Designing an antibody against CbpM

The target is the chaperone modulatory protein CbpM from Hyphomicrobiales.

Target sequence: MTPTTPPTSSPTSSPTSSPMSQQDFLVHSGIEVVTLEIWLDRQWILPDRTAGDPRFTAMDLARARLIRDLIRDFGVNDEGVGVILHLTDQLYDLRRALTALRDAQAAP

Starting antibody Fv, numbered sequentially along each chain: VH: QVQLQQPGAELVKPGASVKLSCKASGYTFIEYNINWVKQRPGQGLEWIGNVYLFILFANYNEKFKNKATLTVDTSSSTAYMQLSSLTSDDSAFYYCVRSSEKPFDYWGQGTLVTVSA VL: EIVMTQAAPSVPVTPGESVSISCRSSKSLLDDELGNVLNWFLQRPGQSPQLLIYRASNRASGVPDRFSGSGSETAFTLRTSRVEAEDVGVYYCMQSLGRSGTFGSGTKLELK

A model of the two together, with the target as the first chain:
Amino acid sequence: MTPTTPPTSSPTSSPTSSPMSQQDFLVHSGIEVVTLEIWLDRQWILPDRTAGDPRFTAMDLARARLIRDLIRDFGVNDEGVGVILHLTDQLYDLRRALTALRDAQAAP
Amino acid sequence: QVQLQQPGAELVKPGASVKLSCKASGYTFIEYNINWVKQRPGQGLEWIGNVYLFILFANYNEKFKNKATLTVDTSSSTAYMQLSSLTSDDSAFYYCVRSSEKPFDYWGQGTLVTVSA
Amino acid sequence: EIVMTQAAPSVPVTPGESVSISCRSSKSLLDDELGNVLNWFLQRPGQSPQLLIYRASNRASGVPDRFSGSGSETAFTLRTSRVEAEDVGVYYCMQSLGRSGTFGSGTKLELK
Repeated sequence: MTPTTPPTSSPTSSPTSSPMSQQDFLVHSGIEVVTLEIWLDRQWILPDRTAGDPRFTAMDLARARLIRDLIRDFGVNDEGVGVILHLTDQLYDLRRALTALRDAQAAP
Repeated sequence: QVQLQQPGAELVKPGASVKLSCKASGYTFIEYNINWVKQRPGQGLEWIGNVYLFILFANYNEKFKNKATLTVDTSSSTAYMQLSSLTSDDSAFYYCVRSSEKPFDYWGQGTLVTVSA
Repeated sequence: EIVMTQAAPSVPVTPGESVSISCRSSKSLLDDELGNVLNWFLQRPGQSPQLLIYRASNRASGVPDRFSGSGSETAFTLRTSRVEAEDVGVYYCMQSLGRSGTFGSGTKLELK
């Protein structure tokens, strides 16, 4: 009997969400360094800098993808990207709060 | 070892609906868009639509807007396409396809949908 | 809507020869940031399509260097040198400008 990997079976490799360096982030995201510098300056991407050098996560990759999709596929200007990112962050916070409230009400 | 796993075949009756699945593995699901493509046997390719996974936004080819419904379940890394009001014109292979800056870089094996009385 | 035209439905070829496949779009595919968003796919018999060339001229991972793409705006060409038996199949161009995608009708590469 062998248990399957949650949620479903996948290759035996173990995914890690270890933070990545800026160079690894550029390779995985496919954006140019000049573009990343602009997005960092605009605070559209907010890596962890507590150890000095920036560290990026899988969520930062997804956020970079969203920014590119908004600009390229939806034609959103820079000001609009800032507003949308702000609104999606607020949505995330509200969803977290709602989940926490539901869990507290269900707990014995 | 990126994989998009689709069932091989679905047999359905005219007028019914079918929900096709596409199980992704070997990569971080929300980092890529999922596309769906139709191919009638022996014929060309038609883009149906896609889902922008981070915002859960579905975007459709106008031809399929009233035929297909695209959804995802991020907890199981599975994309779905429901085809409604099936007719013989809907008999085809349906592929799910991953896309990013390298568009349509990985394709599922396709599900053959056969609509038959 | 952008119409993609592959005028040749099939191209016969002898192994070892070079071949070119043409694709034309009804509108310019030139994007200010990405360049020409024209992609090429090969569908071998009984298989799913495989990405060969993206954005007109970039080879996808694992694609042999005998494949190359060229062209700009509305006219594009896929070239393969030294055709091999594994290159048999149907070649599709596809535009991916913006949020939509449109495939050409396909060009079948056949060995003589």

All structures and effects on binding here are computed predictions, not measurements.

1. Q: What does light-chain Arg99→His do in CDR-L3? The starting design has no reliable placement on the target, so the arginine's partners are unknown. A: Predicted affinity falls. The placement stays uncertain, leaving no contacts to explain the drop.

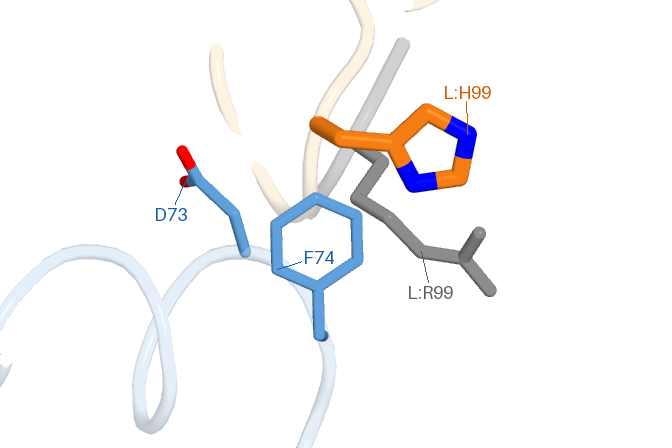
Light-chain Arg99→His with target Asp73 and Phe74; in close-ups, the old side chain is gray, the new one orange and target residues blue. These views use one predicted model apiece and draw its polar contacts as dashes; the text counts only contacts that most of the models share.

2. Q: How about heavy-chain Ile30→Ser, at a CDR-H1 position with no known partners? A: Predicted binding is about the same. With a small polar side chain in place of a greasy one, the antibody still finds no convincing position.

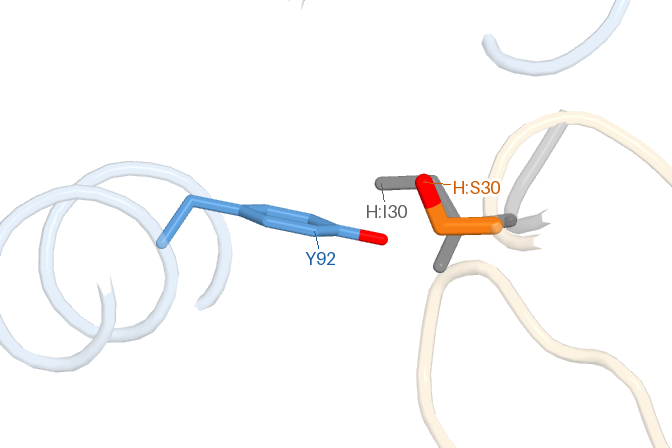
Heavy-chain Ile30→Ser with target Tyr92, the old binder overlaid on the new pose.

3. Q: What happens with heavy-chain Glu101→Tyr in CDR-H3, where contacts are likewise unknown? A: Predicted affinity holds level. Trading the charge for a ring leaves the docking unresolved, and the starting sequence remains the working design.

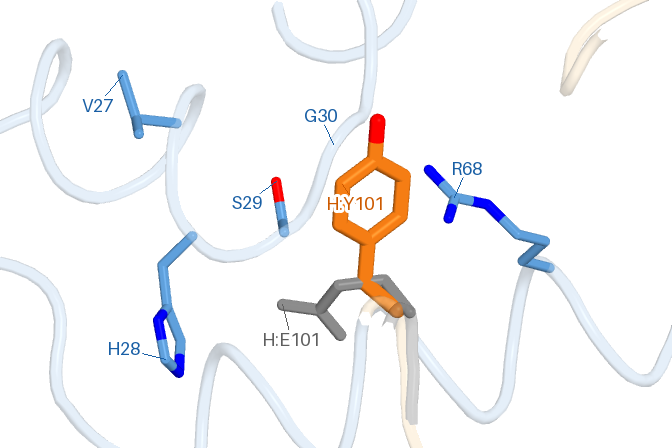
Heavy-chain Glu101→Tyr with target Ser29 and Arg68, the old binder overlaid on the new pose.

4. Q: What about heavy-chain Glu101→Gln + Pro103→Ile, two CDR-H3 residues without defined partners? A: Predicted binding is stronger, and this becomes the working design. A credible pose appears, with Gln101 hydrogen-bonding to target Arg68 and Ile103 resting against target Pro11 and Thr12. Replacing proline may free the loop while adding nonpolar surface, but neither mutation can be credited alone.

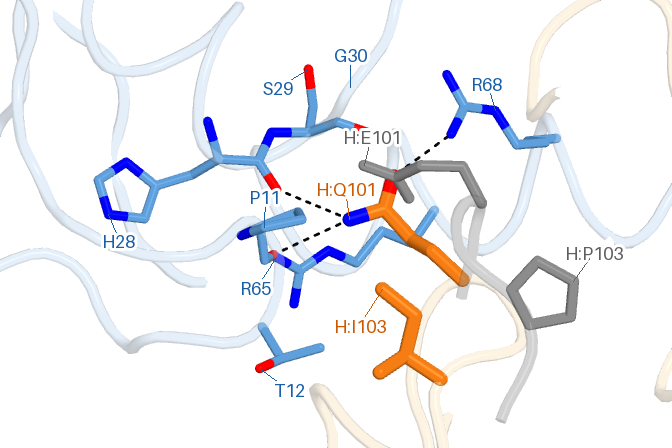
Heavy-chain Glu101→Gln + Pro103→Ile with target Pro11, Thr12 and Arg68.

5. Q: How does heavy-chain Tyr52→Asp + Phe54→Tyr fare in CDR-H2? Tyr52 lies against target Asp69 and Phe74 and hydrogen-bonds to Asp73. Phe54 contacts target Met59, Leu66, Thr88 and Tyr92, with a backbone hydrogen bond to the last. A: The pair is expected to hurt, and the pose becomes unreliable again. Asp52 could repel the target's aspartates, or the Tyr54 hydroxyl could suit its largely nonpolar surroundings poorly. This variant cannot separate the two.

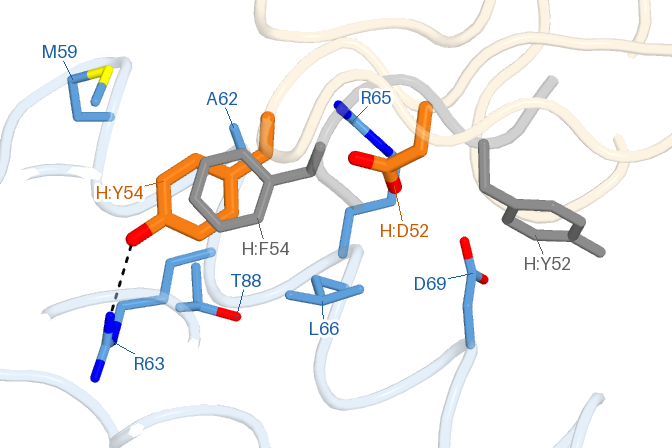
Heavy-chain Tyr52→Asp + Phe54→Tyr with target Met59, Leu66, Asp69 and Thr88.

6. Q: What does light-chain Leu34→Asp do? This CDR-L1 leucine only grazes target Arg68 and Arg72. A: Predicted affinity barely moves, so the leucine stays. Asp34 forms salt bridges with both arginines, while heavy-chain Phe54 loses target Thr88. Exposed charge pairs often yield little, perhaps here too, because both partners must give up water.

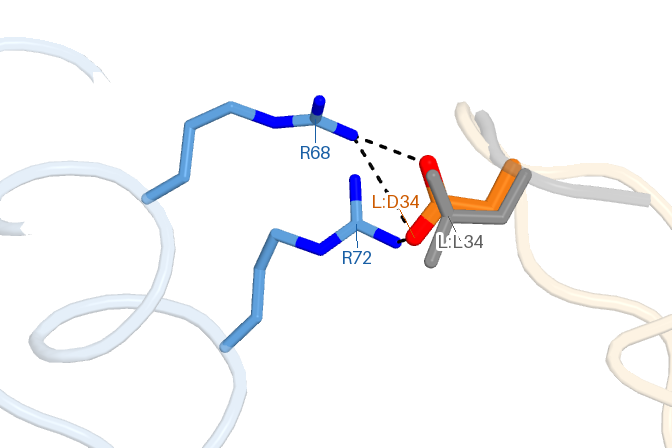
Light-chain Leu34→Asp with target Arg68 and Arg72.

7. Q: What follows from light-chain Gly98→Tyr, where the CDR-L3 glycine just brushes target Asp73? A: Predicted binding is weaker. The tyrosine finds no lasting partner on the target, and heavy-chain Phe54 loses target Thr88. The loop may need glycine's small size or backbone freedom.

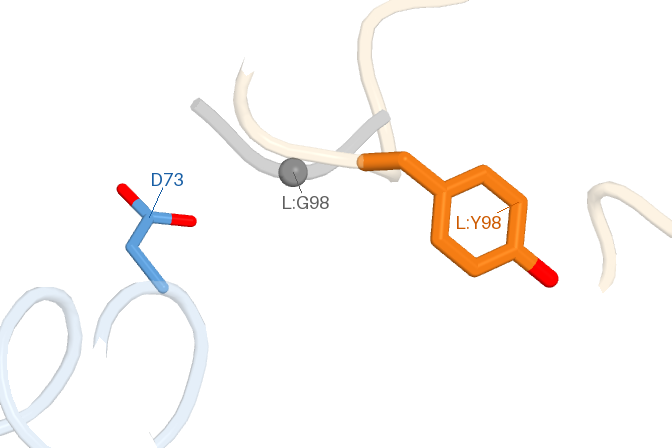
Light-chain Gly98→Tyr with target Asp73.

8. Q: How about heavy-chain Tyr32→His in CDR-H1? The tyrosine leans on target Thr12 and hydrogen-bonds to its backbone. A: Predicted binding is essentially unchanged, and Tyr32 is kept. Histidine retains the packing without that bond, while heavy-chain Glu31 gains a backbone hydrogen bond to target Arg65. The loss and gain may offset each other.

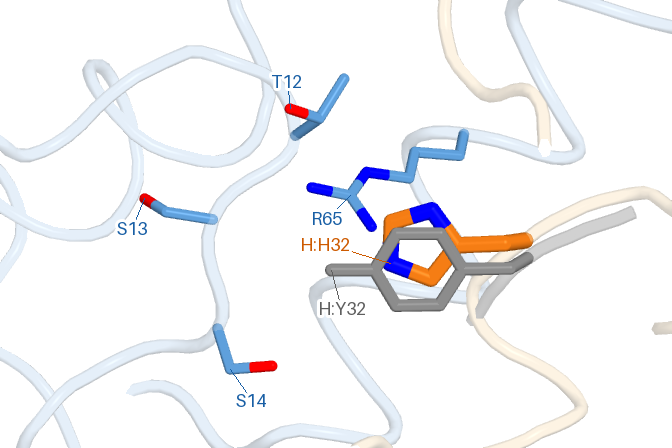
Heavy-chain Tyr32→His with target Thr12 and Arg65.

9. Q: What happens with light-chain Leu34→Tyr, back at the leucine that skims target Arg68 and Arg72? A: Predicted affinity rises, and Tyr34 joins the working design. It sits against both arginines. A broad aromatic face can cover their flat charged tips and long stems, which seems to suit this spot better than leucine's light touch or aspartate's charge.

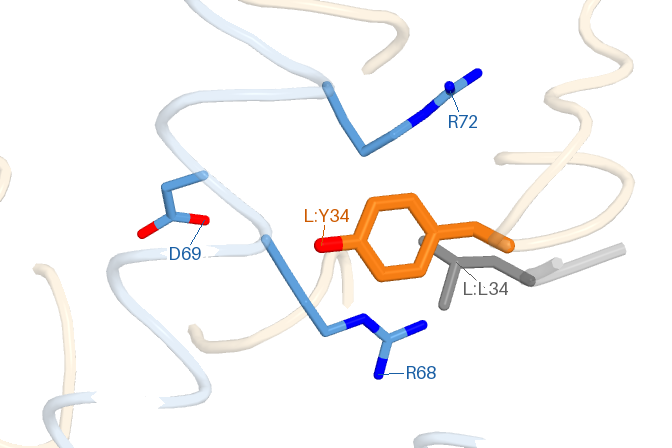
Light-chain Leu34→Tyr with target Arg68, Asp69 and Arg72.

10. Q: What does heavy-chain Ile103→Leu do to a CDR-H3 residue that rests on target Pro11 and Thr12? A: The predicted effect is neutral, so Ile103 stays. Leucine covers the same residues, and heavy-chain Tyr32 gains hydrogen bonds to target Ser14 and Arg65. Either branched nonpolar shape appears to fit.

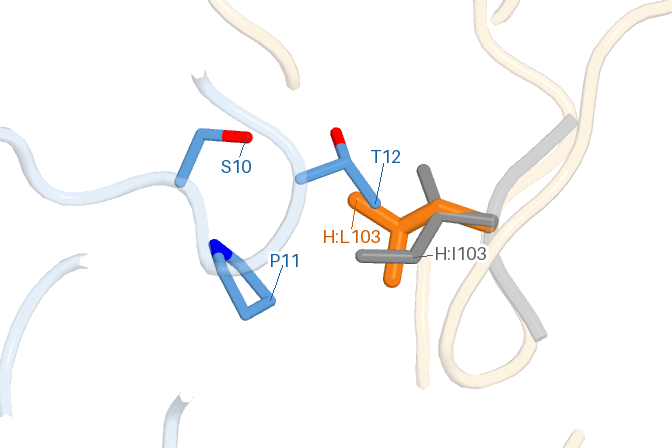
Heavy-chain Ile103→Leu with target Pro11 and Thr12.

11. Q: What about heavy-chain Asp105→Tyr, at a CDR-H3 aspartate that hydrogen-bonds to target Thr12? A: Predicted affinity is similar, and the aspartate is retained. The pose shifts, and Tyr105 meets target Pro6. Heavy-chain Ile55 and Gln101 gain packing on target Phe74 and Arg68 respectively, while heavy-chain Ile30 and Tyr32 lose target Met59 and Thr12. This looks like an even trade.

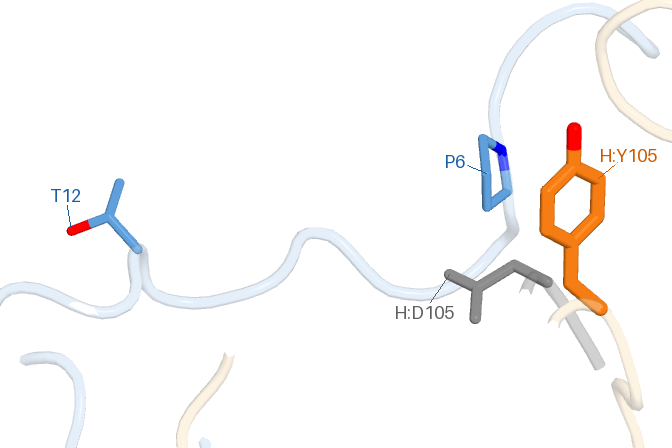
Heavy-chain Asp105→Tyr with target Pro6 and Thr12.

12. Q: How does heavy-chain Leu53→Arg fare? This CDR-H2 leucine has no consistent contact with the target. A: It is expected to help and enters the working design. Arg53 lies along target Arg65 and Leu66 and forms a salt bridge with Asp69, so its reach probably puts an idle position to use. Heavy-chain neighbours adjust too: Ile30 moves from target Met59 to Tyr92, Phe54 switches its backbone bond from target Tyr92 to Arg95, Ile55 gains target Phe74, and Glu31 loses its salt bridge to target Arg65.

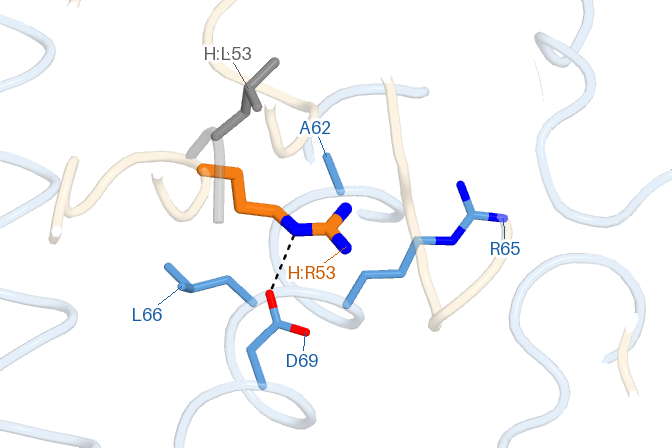
Heavy-chain Leu53→Arg with target Arg65, Leu66 and Asp69.

13. Q: What does light-chain Arg99→Lys do? In the working design, this arginine contacts target Asp73 and Phe74 and hydrogen-bonds to the Asp73 backbone. A: Predicted affinity falls sharply. Lysine keeps only the packing on Asp73. Light-chain Tyr34 also loses target Arg72, and new polar contacts elsewhere do not compensate. Since histidine also fared worse, arginine's length and flat, hydrogen-bonding tip probably matter beyond its charge.

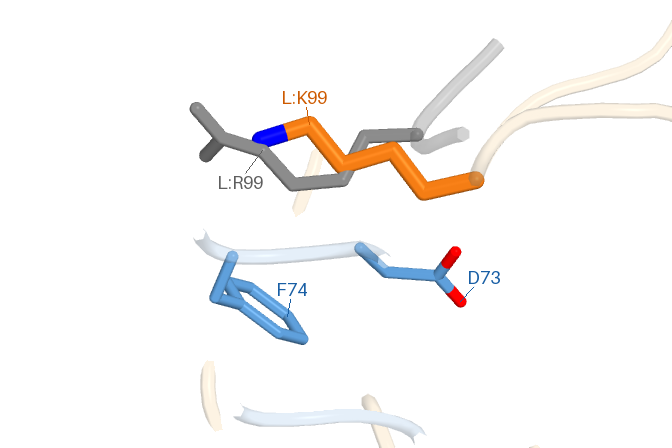
Light-chain Arg99→Lys with target Asp73 and Phe74.

14. Q: What comes of light-chain Arg55→His, at a CDR-L2 position with no persistent target contact? A: Predicted binding is much weaker. Histidine has no stable partner either, so direct contacts do not explain the drop. Heavy-chain Tyr52, Phe54 and Asp105 lose interactions with target Asp73, Arg95 and Thr12 respectively, though new hydrogen bonds form to target Asp69. Arg55 may support the interface indirectly.

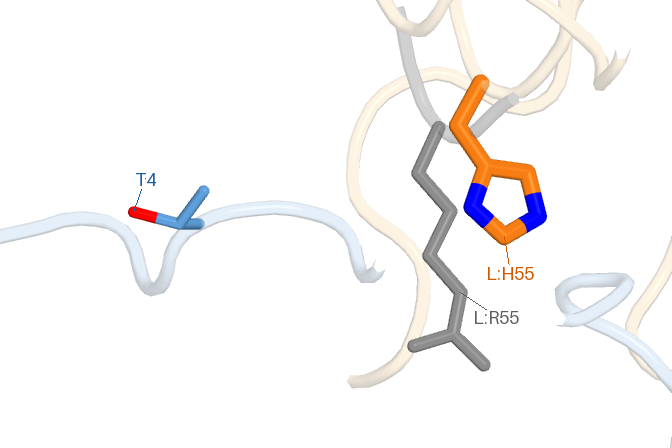
Light-chain Arg55→His with target Thr4.

15. Q: How about heavy-chain Ile30→Leu + Arg53→Asn? Ile30 touches target Tyr92 and Arg95, while Arg53 runs along target Arg65 and Leu66 and pairs with Asp69. A: Predicted affinity stays about level, and the working design stands. The pose shifts: Leu30 contacts target Met59 and Tyr92, and Asn53 only grazes Tyr92. Heavy-chain Glu31 regains its salt bridge to target Arg65, while contacts to target Arg95 and Arg102 are lost. The rearrangement may compensate for losing Arg53, whose salt bridge is evidently not indispensable.

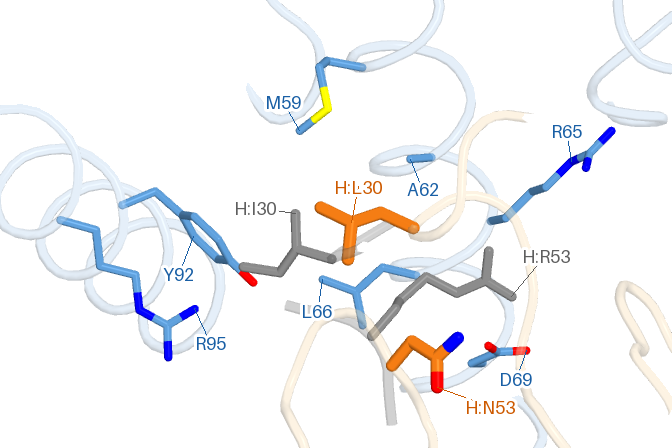
Heavy-chain Ile30→Leu + Arg53→Asn with target Met59, Asp69, Tyr92 and Arg95.

16. Q: What happens with light-chain Tyr34→Lys, replacing the ring that covers target Arg68 and Arg72? A: Predicted binding weakens greatly. Lysine leaves both arginines and scarcely reaches target Asp69. Light-chain Asp32 and Glu33 gain salt bridges to target Arg72, but heavy-chain Ile30, Tyr52 and Arg53 each lose some packing. Removing the ring and placing a positive charge beside the arginines probably both carry a cost.

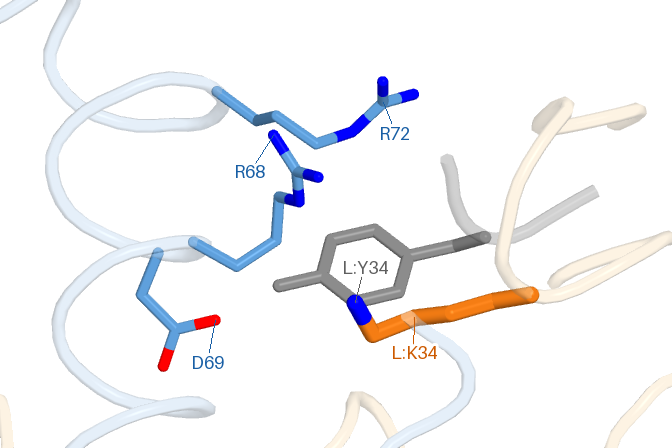
Light-chain Tyr34→Lys with target Arg68, Asp69 and Arg72.

The best design overall is variant 12, carrying heavy-chain Leu53→Arg + Glu101→Gln + Pro103→Ile and light-chain Leu34→Tyr. Its predicted binding is far stronger than that of the start, though the modelled interface is only moderately confident.

Final sequence: VH: QVQLQQPGAELVKPGASVKLSCKASGYTFIEYNINWVKQRPGQGLEWIGNVYRFILFANYNEKFKNKATLTVDTSSSTAYMQLSSLTSDDSAFYYCVRSSQKIFDYWGQGTLVTVSA VL: EIVMTQAAPSVPVTPGESVSISCRSSKSLLDDEYGNVLNWFLQRPGQSPQLLIYRASNRASGVPDRFSGSGSETAFTLRTSRVEAEDVGVYYCMQSLGRSGTFGSGTKLELK

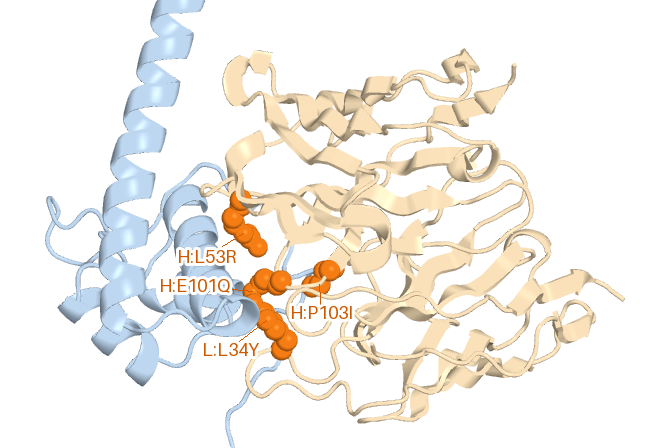
The final complex, with the target pale blue, the binder pale orange and side chains that differ from the start shown as orange spheres.

So what does CbpM want from a binder? The predictions favor close packing and matched charges along its helical stretch from Arg65 to Phe74. Target Arg68 and Arg72 prefer an aromatic residue at light-chain 34, with light-chain Asp31 and Glu33 supplying salt bridges nearby. Target Asp73 and Phe74 are served by light-chain Arg99 and heavy-chain Tyr52, with heavy-chain Lys102 pairing with the aspartate. Heavy-chain Arg53 suits target Asp69, although asparagine is tolerated alongside Leu30.

On the flanks, the models place heavy-chain Phe54 on target Met59, Ala62 and Leu66, and heavy-chain Ile55 and Phe57 on target Phe74. Target Pro11 and Thr12 accept isoleucine or leucine at heavy-chain 103, tested with glutamine at 101.

The predictions argue against lysine at light-chain 34, lysine or histidine at light-chain 99, tyrosine in place of light-chain Gly98, and the heavy-chain Asp52 and Tyr54 combination. They also favor keeping light-chain Arg55, even though it has no lasting hold on the target.